# Tuning a minibinder against a bacterial EndoU nuclease domain

The target is a bacterial protein containing an EndoU nuclease domain, and the sequence here may cover only that domain. The site combines a histidine-bearing surface of strands and helix, surrounding loops, and an N-terminal helical region rich in lysine and arginine.

Target sequence: MAAAVKFLKRANKRNRPGRMTPHFRDHVFGGHVKPGMPKASGYHYRPGGKDFPGRRLKPGSKVTDPTTGAYRAKPEFFDKTMNPPHGAWKPKNGPNGGESSFYPDHWTPAQVDAAVPGAFNNASPVPGMPNKWRGTYNNVVIEGFYNNTGGFTHGWPVVP

Starting binder, 90 residues: SLEDLFNEPEDKEIYKKIKEMFKENGMDVDFEEKLKEYDLDFLSAEEKKELIKEFYEFAKEHPQSGDYDAEDALDSFLAEVKEELEEENQ

Predicted complex (target, then binder):
């Protein structure tokens, strides 16, 4: 039983399109401050244009797709463990200066929860990138990568 | 530590590339903590090494971007592994 376990090479799962996990939902709705690390991660939704506690957008960084209301911006995260007892603001990780794509602010939490599964249901492989899928939900283009069973785990809005 | 299991030259290079992948985004990775988060800490040391090597192959096919970083890839990978192992026990 324990000999030579091949964790992802066994495509023996039921035909499962994937699921939004609690970790991924937290990643989208608030992101992760990562206390003690130089950068934070996630944050893709600001309901009603209001930031999750301890979040802000770098001034002047918001670039909105006027067709959908989705946008790119550079979020900052308050880390209370930095510069104690004062805390400090720190950027998001990743390339492009810590940029995040955000779902439209007017979407409800239920629509954001449905976005990746909804887009995957009409998704196709991206030409030239067969491991990447692209679909749409509520007029927003959404992309992600296939998992080992041909489903999804994560996805994000595409903001031109 | 899990790093100590990567003692052959090829294995050391794999572990180094994984750490570089996280460092490019200003992050570090604690594989023991991540495995515990996904209820995979029961695996043997050798099984954990193989899992980390499989993650590296997975991550190479799932390139990073501003909306999908190395931690997202690790979480996607471990969630799938946990689900597959749970189904095999049915």
């Amino acid at each position: 039983m324990a000999a030579a376990v091949k964790f992802l090479k066994r495509a023996n799962k039921r035909n499962r399109p994937g699921r939004m996990t609690p970790h991924f939902r937290d990643h989208v709705f608030g992101g992760h401050v990562k206390p003690g690390m130089p950068k934070a991660s996630g944050y893709h939704y600001r309901p009603g244009g209001k930031d999750f506690p301890g979040r802000r957008l770098k001034p002047g960084s918001k670039v909105t797709d006027p067709t959908t209301g989705a946008y790119r911006a550079k979020p900052e995260f308050f880390d209370k463990t930095m510069n104690p007892p004062h805390g400090a603001w720190k950027p998001k990780n990743g390339p492009n200066g810590g940029e995040s794509s955000f779902y439209p602010d007017h979407w409800t939490p239920a629509q954001v929860d449905a976005a990746v599964p909804g887009a995957f249901n009409n998704a196709s492989p991206v030409p030239g990138m067969p491991n990447k899928w692209r679909g749409t939900y509520n007029n927003v283009v959404i992309e992600g990568f296939y998992n080992n069973t041909g489903g999804f785990t994560h996805g994000w809005p595409v903001v031109p | 530590s899990l790093e100590d299991l990567f003692n052959e030259p090829e294995d050391k290079e794999i572990y180094k590339k994984i750490k570089e992948m996280f460092k490019e985004n200003g992050m570090d990775v604690d594989f023991e903590e991540k495995l515990k988060e996904y209820d995979l800490d029961f695996l043997s040391a050798e099984e954990k090494k193989e899992l980390i090597k499989e993650f590296y192959e997975f991550a190479k096919e799932h390139p990073q971007s501003g909306d999908y970083d190395a931690e997202d890839a690790l979480d996607s990978f471990l969630a799938e592994v946990k689900e597959e192992l749970e189904e095999e026990n049915q």

All structures are computed, and every verdict on binding comes from a prediction rather than a measurement. Each design is compared with the template, meaning the best design so far. Substitutions are always in the binder, and target residues are marked as such.

## Design 1: S76→D

S76→D, in helix 4, is predicted to stabilize the complex. Serine already touches target T153 and hydrogen-bonds to target H154. Aspartate keeps both interactions and fits more closely against the histidine ring, plausibly a good neighbor for a carboxylate. This becomes the template.

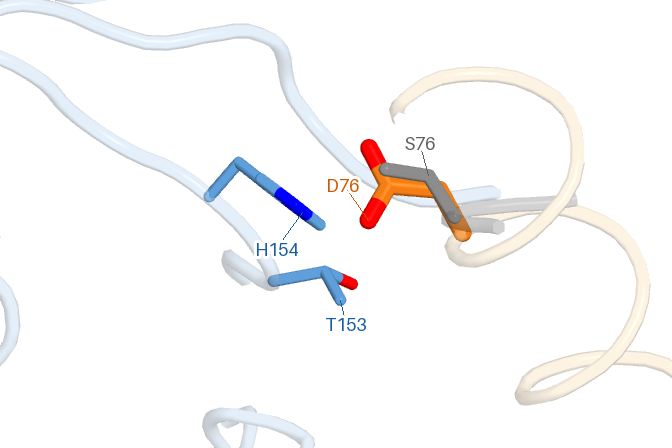
S76→D beside target T153 and H154, with the old side chain gray, the new one orange and target residues blue. Each close-up shows one of several predicted models, with close polar atoms joined by dashes; the discussion ignores those that don't recur across predictions.

## Design 2: E71→K

E71→K, also in helix 4, scores below the template. Glutamate forms a salt bridge with target K34, whereas lysine only grazes target H32 and K34. Replacing an attraction with like charges is the likely cost.

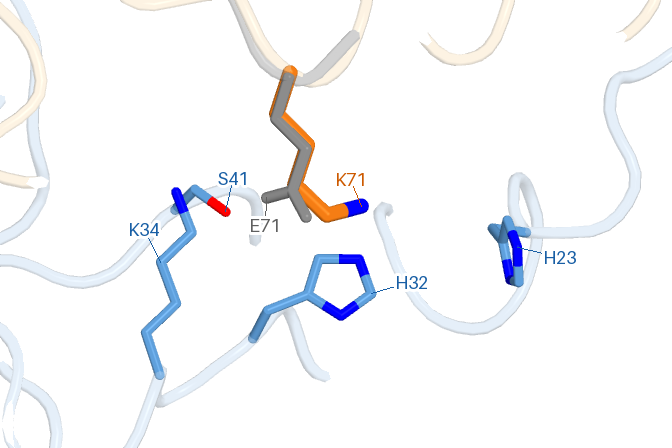
E71→K with target H23, H32, K34 and S41.

## Design 3: E71→F

E71→F is computed to be favorable. The salt bridge goes, but the ring lies against target K34 and M37, and binder M27 now reaches that methionine too. A small hydrophobic cluster, including the lysine's aliphatic stem, seems worth more than the ion pair. F71 joins the template.

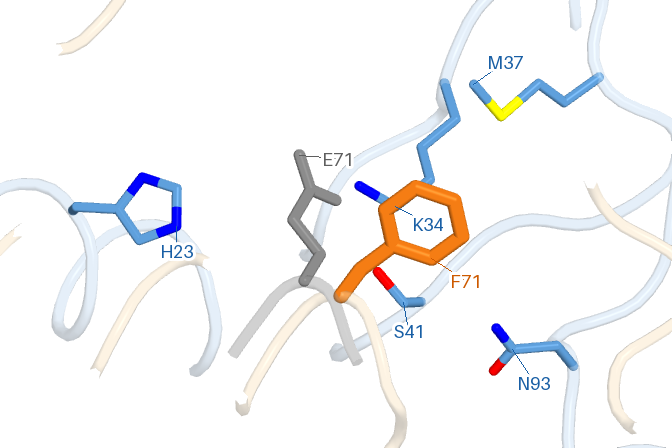
E71→F with target K34, M37 and their neighbors.

## Design 4: F71→L and D76→W

Together, F71→L and D76→W are predicted to be very harmful. The model cannot place this binder reliably, so there are no new contacts to read. Tryptophan may crowd target T153 and H154, or leucine may fill the ring's space poorly, but neither change is tested alone.

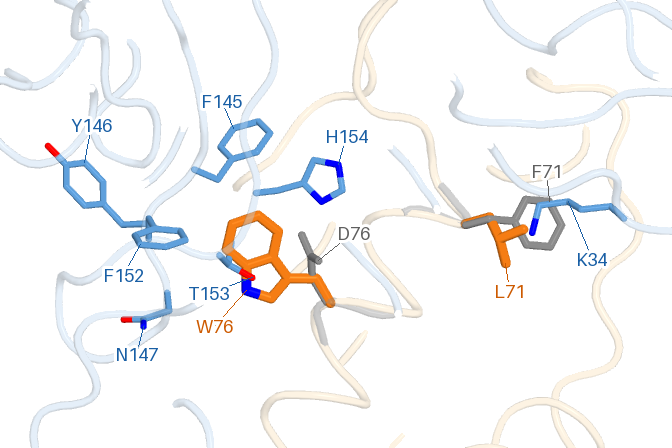
F71→L and D76→W laid onto the earlier design's pose, near target K34, T153 and H154.

## Design 5: E54→A and E84→K

E54→A with E84→K scores level with the template. In helix 3, alanine gives up glutamate's contact with target K6 and its hydrogen bond to the backbone of target F7. In helix 4, lysine trades a salt bridge with target R16 for contact with F7. New hydrogen bonds elsewhere may offset the losses. The template stays.

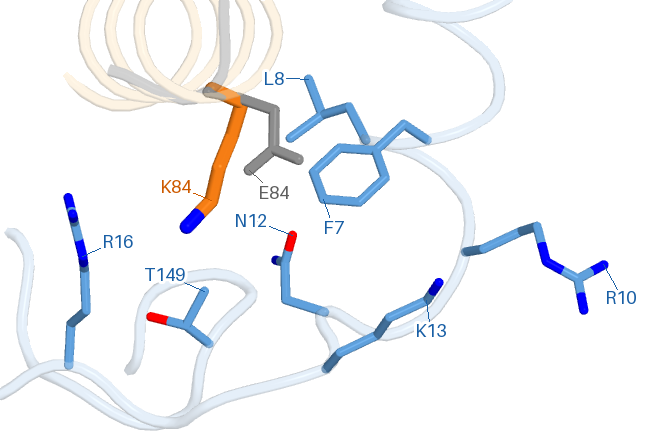
E84→K with target F7, R16 and nearby residues.

## Design 6: D72→Q

D72→Q is predicted to destabilize the complex severely. This helix 4 aspartate hydrogen-bonds to target H27 and rests against target H154. With glutamine, longer and uncharged, no dependable binding mode emerges, suggesting that length, charge or both matter here.

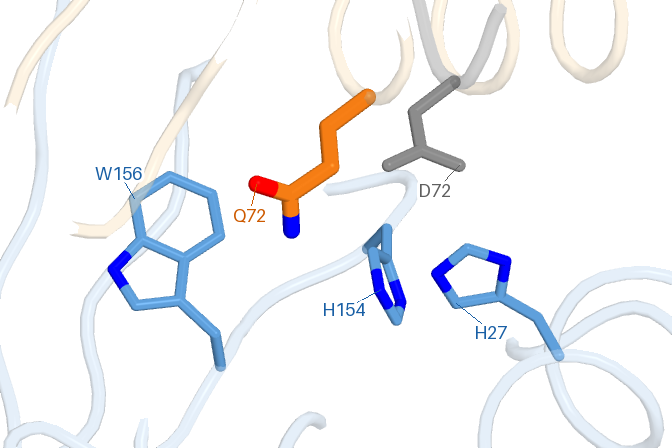
D72→Q with target H27, H154 and W156.

## Design 7: E50→D and H62→R

The pair E50→D and H62→R scores far above the template. In helix 3, D50 settles against target V5, which glutamate only brushes. In the following loop, R62 retains histidine's contact with target F145, reaches target N131 and hydrogen-bonds to the backbone of target Y146. Binder D69 also gains a hydrogen bond to target S41.

Arginine's reach and hydrogen-bond donors offer an appealing explanation, but the credit belongs to the pair. Both are carried forward.

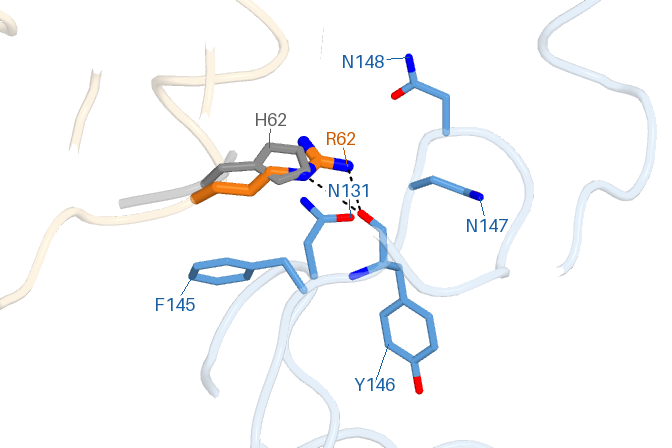
H62→R with target N131, F145, Y146, N147 and N148.

## Design 8: D72→L

D72→L is computed to be strongly unfavorable. Leucine still touches target H27 and H154 but cannot hydrogen-bond to H27, and binder D69 and F71 lose contacts nearby. Taken with the glutamine result, this suggests that the site needs a short carboxylate, and that filling the space is not enough.

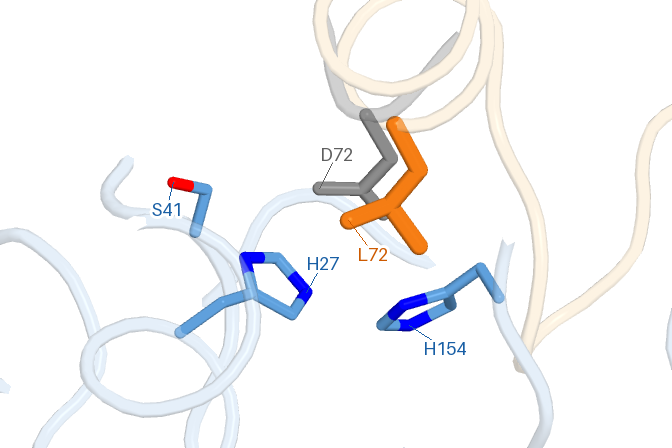
D72→L with target H27, S41 and H154.

## Design 9: R62→V and E80→R

Combining R62→V and E80→R scores far below the template. Valine keeps the contact with target F145 but loses target N131 and the bond to the Y146 backbone. In helix 4, R80 still meets target N147 and adds T149, while bringing positive charge toward an already basic region. Either change could be responsible.

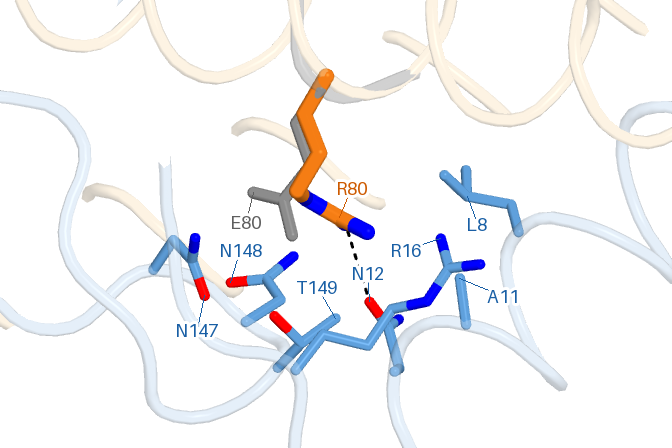
E80→R with target R16, N147, T149 and surrounding residues.

## Design 10: N25→Q and S65→I

N25→Q plus S65→I, both in loops, is predicted to be harmful. Residue 25 exchanges contact with target K39 for a hydrogen bond to target N93. Serine 65 only skims target P95, and isoleucine finds no lasting partner. Neighboring binder G66 loses its backbone hydrogen bond to target K92, which may indicate a disturbed loop, though the two changes cannot be separated.

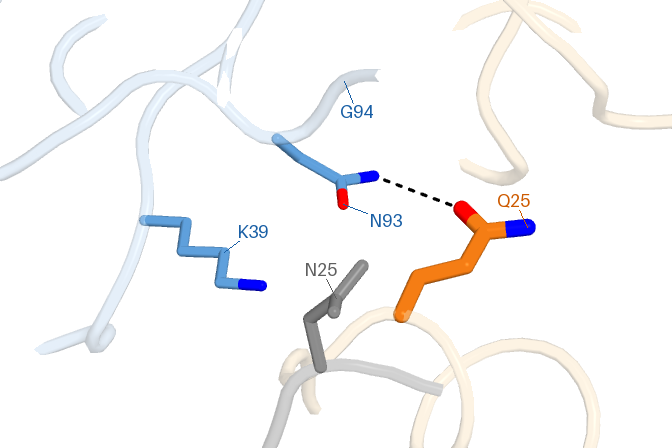
N25→Q with target K39, N93 and G94.

## Design 11: F71→E

F71→E, a return to the starting residue, is computed to be unfavorable. The salt bridge with target K34 reappears, but the contact with target M37 is lost. This agrees with design 3: the model prefers the ring even beside a lysine.

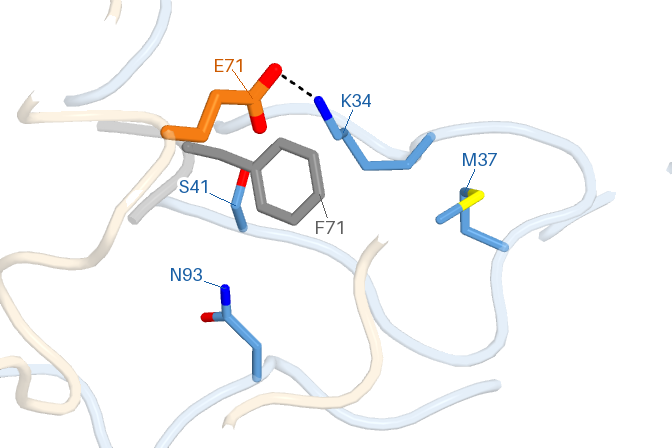
F71→E with target K34, M37, S41 and N93.

## Design 12: M27→I

M27→I is predicted to destabilize the complex. This loop methionine stretches along target M37, P38 and K39, while isoleucine falls short of K39. A longer, unbranched chain probably follows the target loop better, although contacts also vanish at binder D69 and E84.

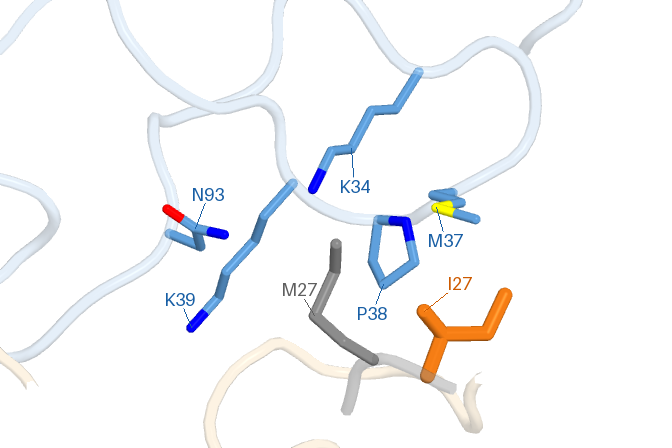
M27→I with target M37, P38, K39 and their neighbors.

## Design 13: Y68→A

Y68→A scores far below the template. From the loop before helix 4, tyrosine nestles against target F145, H154 and W156. Alanine retains only H154, and the binder shifts position. New salt bridges to target K34 and K92 fail to compensate, suggesting that the ring anchors the interface.

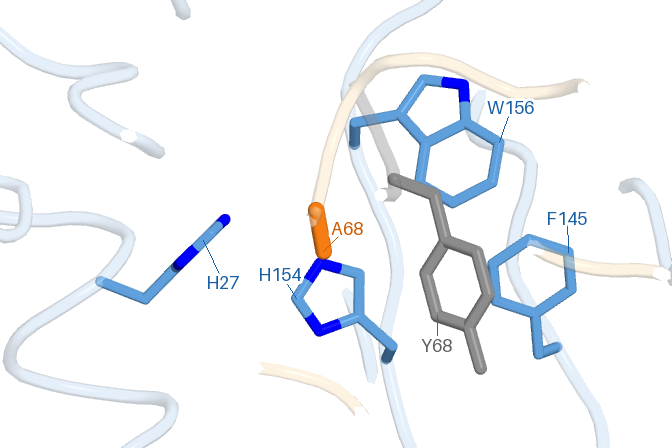
Y68→A with target H27, F145, H154 and W156.

## Design 14: N25→E

N25→E is predicted to be harmless, with no clear gain. Asparagine touches target K39, whereas glutamate sits at the fringe of target P38. Binder E24 picks up a salt bridge with K39, perhaps making up the difference. The template keeps N25.

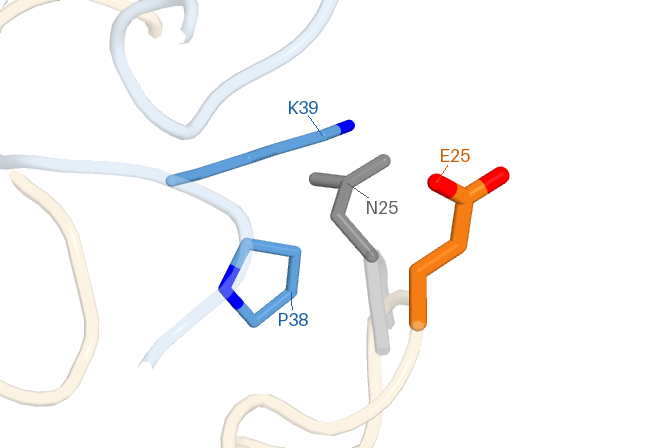
N25→E near target P38 and K39, with the old binder laid onto the new pose.

## Design 15: L51→V

L51→V, in helix 3, is computed to be neutral. Leucine makes only glancing contact with target L8, and valine does the same with target V5, so there is apparently little to lose. L51 stays.

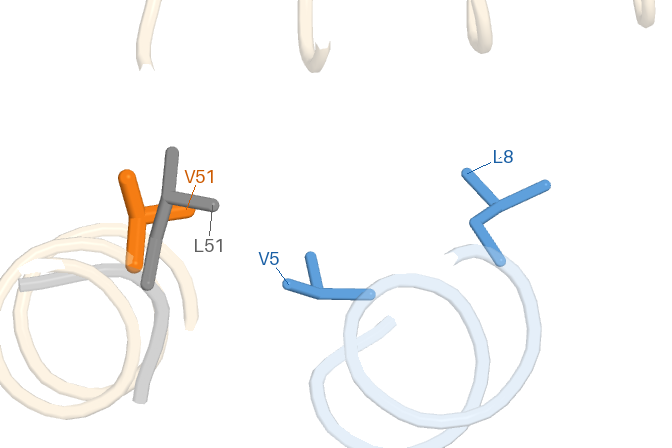
L51→V with target V5 and L8.

## Design 16: L51→F and E54→K

L51→F with E54→K leaves the predicted stability essentially unchanged. The larger ring finds no consistent target partner. K54 leans on target L8, whereas glutamate lies just within reach of target K9 and N12. This part of helix 3 seems tolerant, and neither substitution is kept.

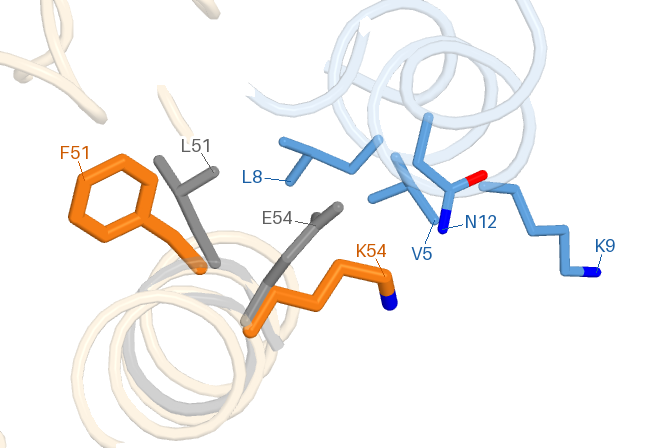
L51→F and E54→K with target V5, L8, K9 and N12.

## Design 17: D76→E

D76→E scores on a par with the template. Glutamate keeps target T153 and reaches target F24, but lets go of target H154. That particular hydrogen bond therefore looks replaceable, and the shared negative charge may matter more. D76 is retained.

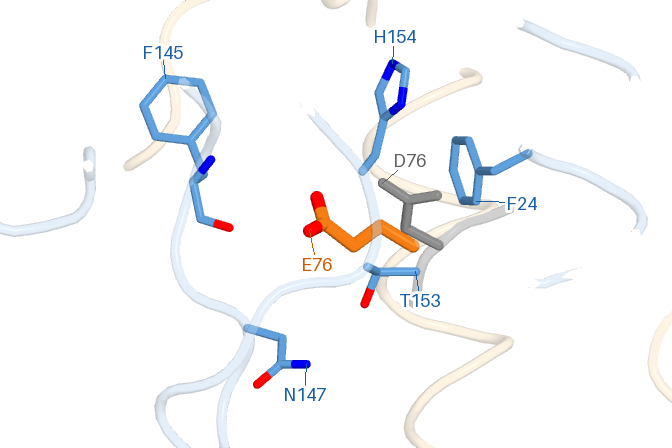
D76→E with target F24, T153, H154 and nearby residues.

## What this target wants

The best design overall is design 7, which carries E50→D, H62→R, E71→F and S76→D. It scores far above the starting binder, and its interface is modelled with confidence.

Final sequence: SLEDLFNEPEDKEIYKKIKEMFKENGMDVDFEEKLKEYDLDFLSAEEKKDLIKEFYEFAKERPQSGDYDAFDALDDFLAEVKEELEEENQ

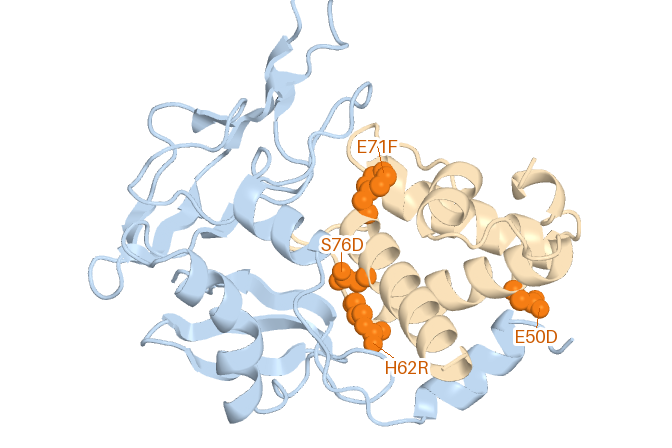
The final complex, with the target pale blue, the binder pale orange and side chains that differ from the start as orange spheres.

The predictions favor an interface centered on the binder's loop before helix 4 and the first turns of that helix. They call for an aromatic ring at 68 against target F145, H154 and W156, and aspartate at 72 beside target H27 and H154. Position 76 suits an acid of either length. Nearby, binder D67 and D69 hydrogen-bond to target S101, S41 and N93, though neither is varied.

Around this core, the predictions prefer phenylalanine at 71 and methionine at 27 against the target loop from K34 to K39. They also favor R62 together with D50, without separating their contributions. Positions 51 and 54 look permissive, and 25 accepts glutamate.

The changes to avoid are stripping the ring from 68, putting glutamine or leucine at 72, placing a charge at 71 and swapping M27 for isoleucine. L71 with W76, V62 with R80, and Q25 with I65 are disfavored as pairs. Although the target is basic, added salt bridges do not make up for lost ring contacts in these models.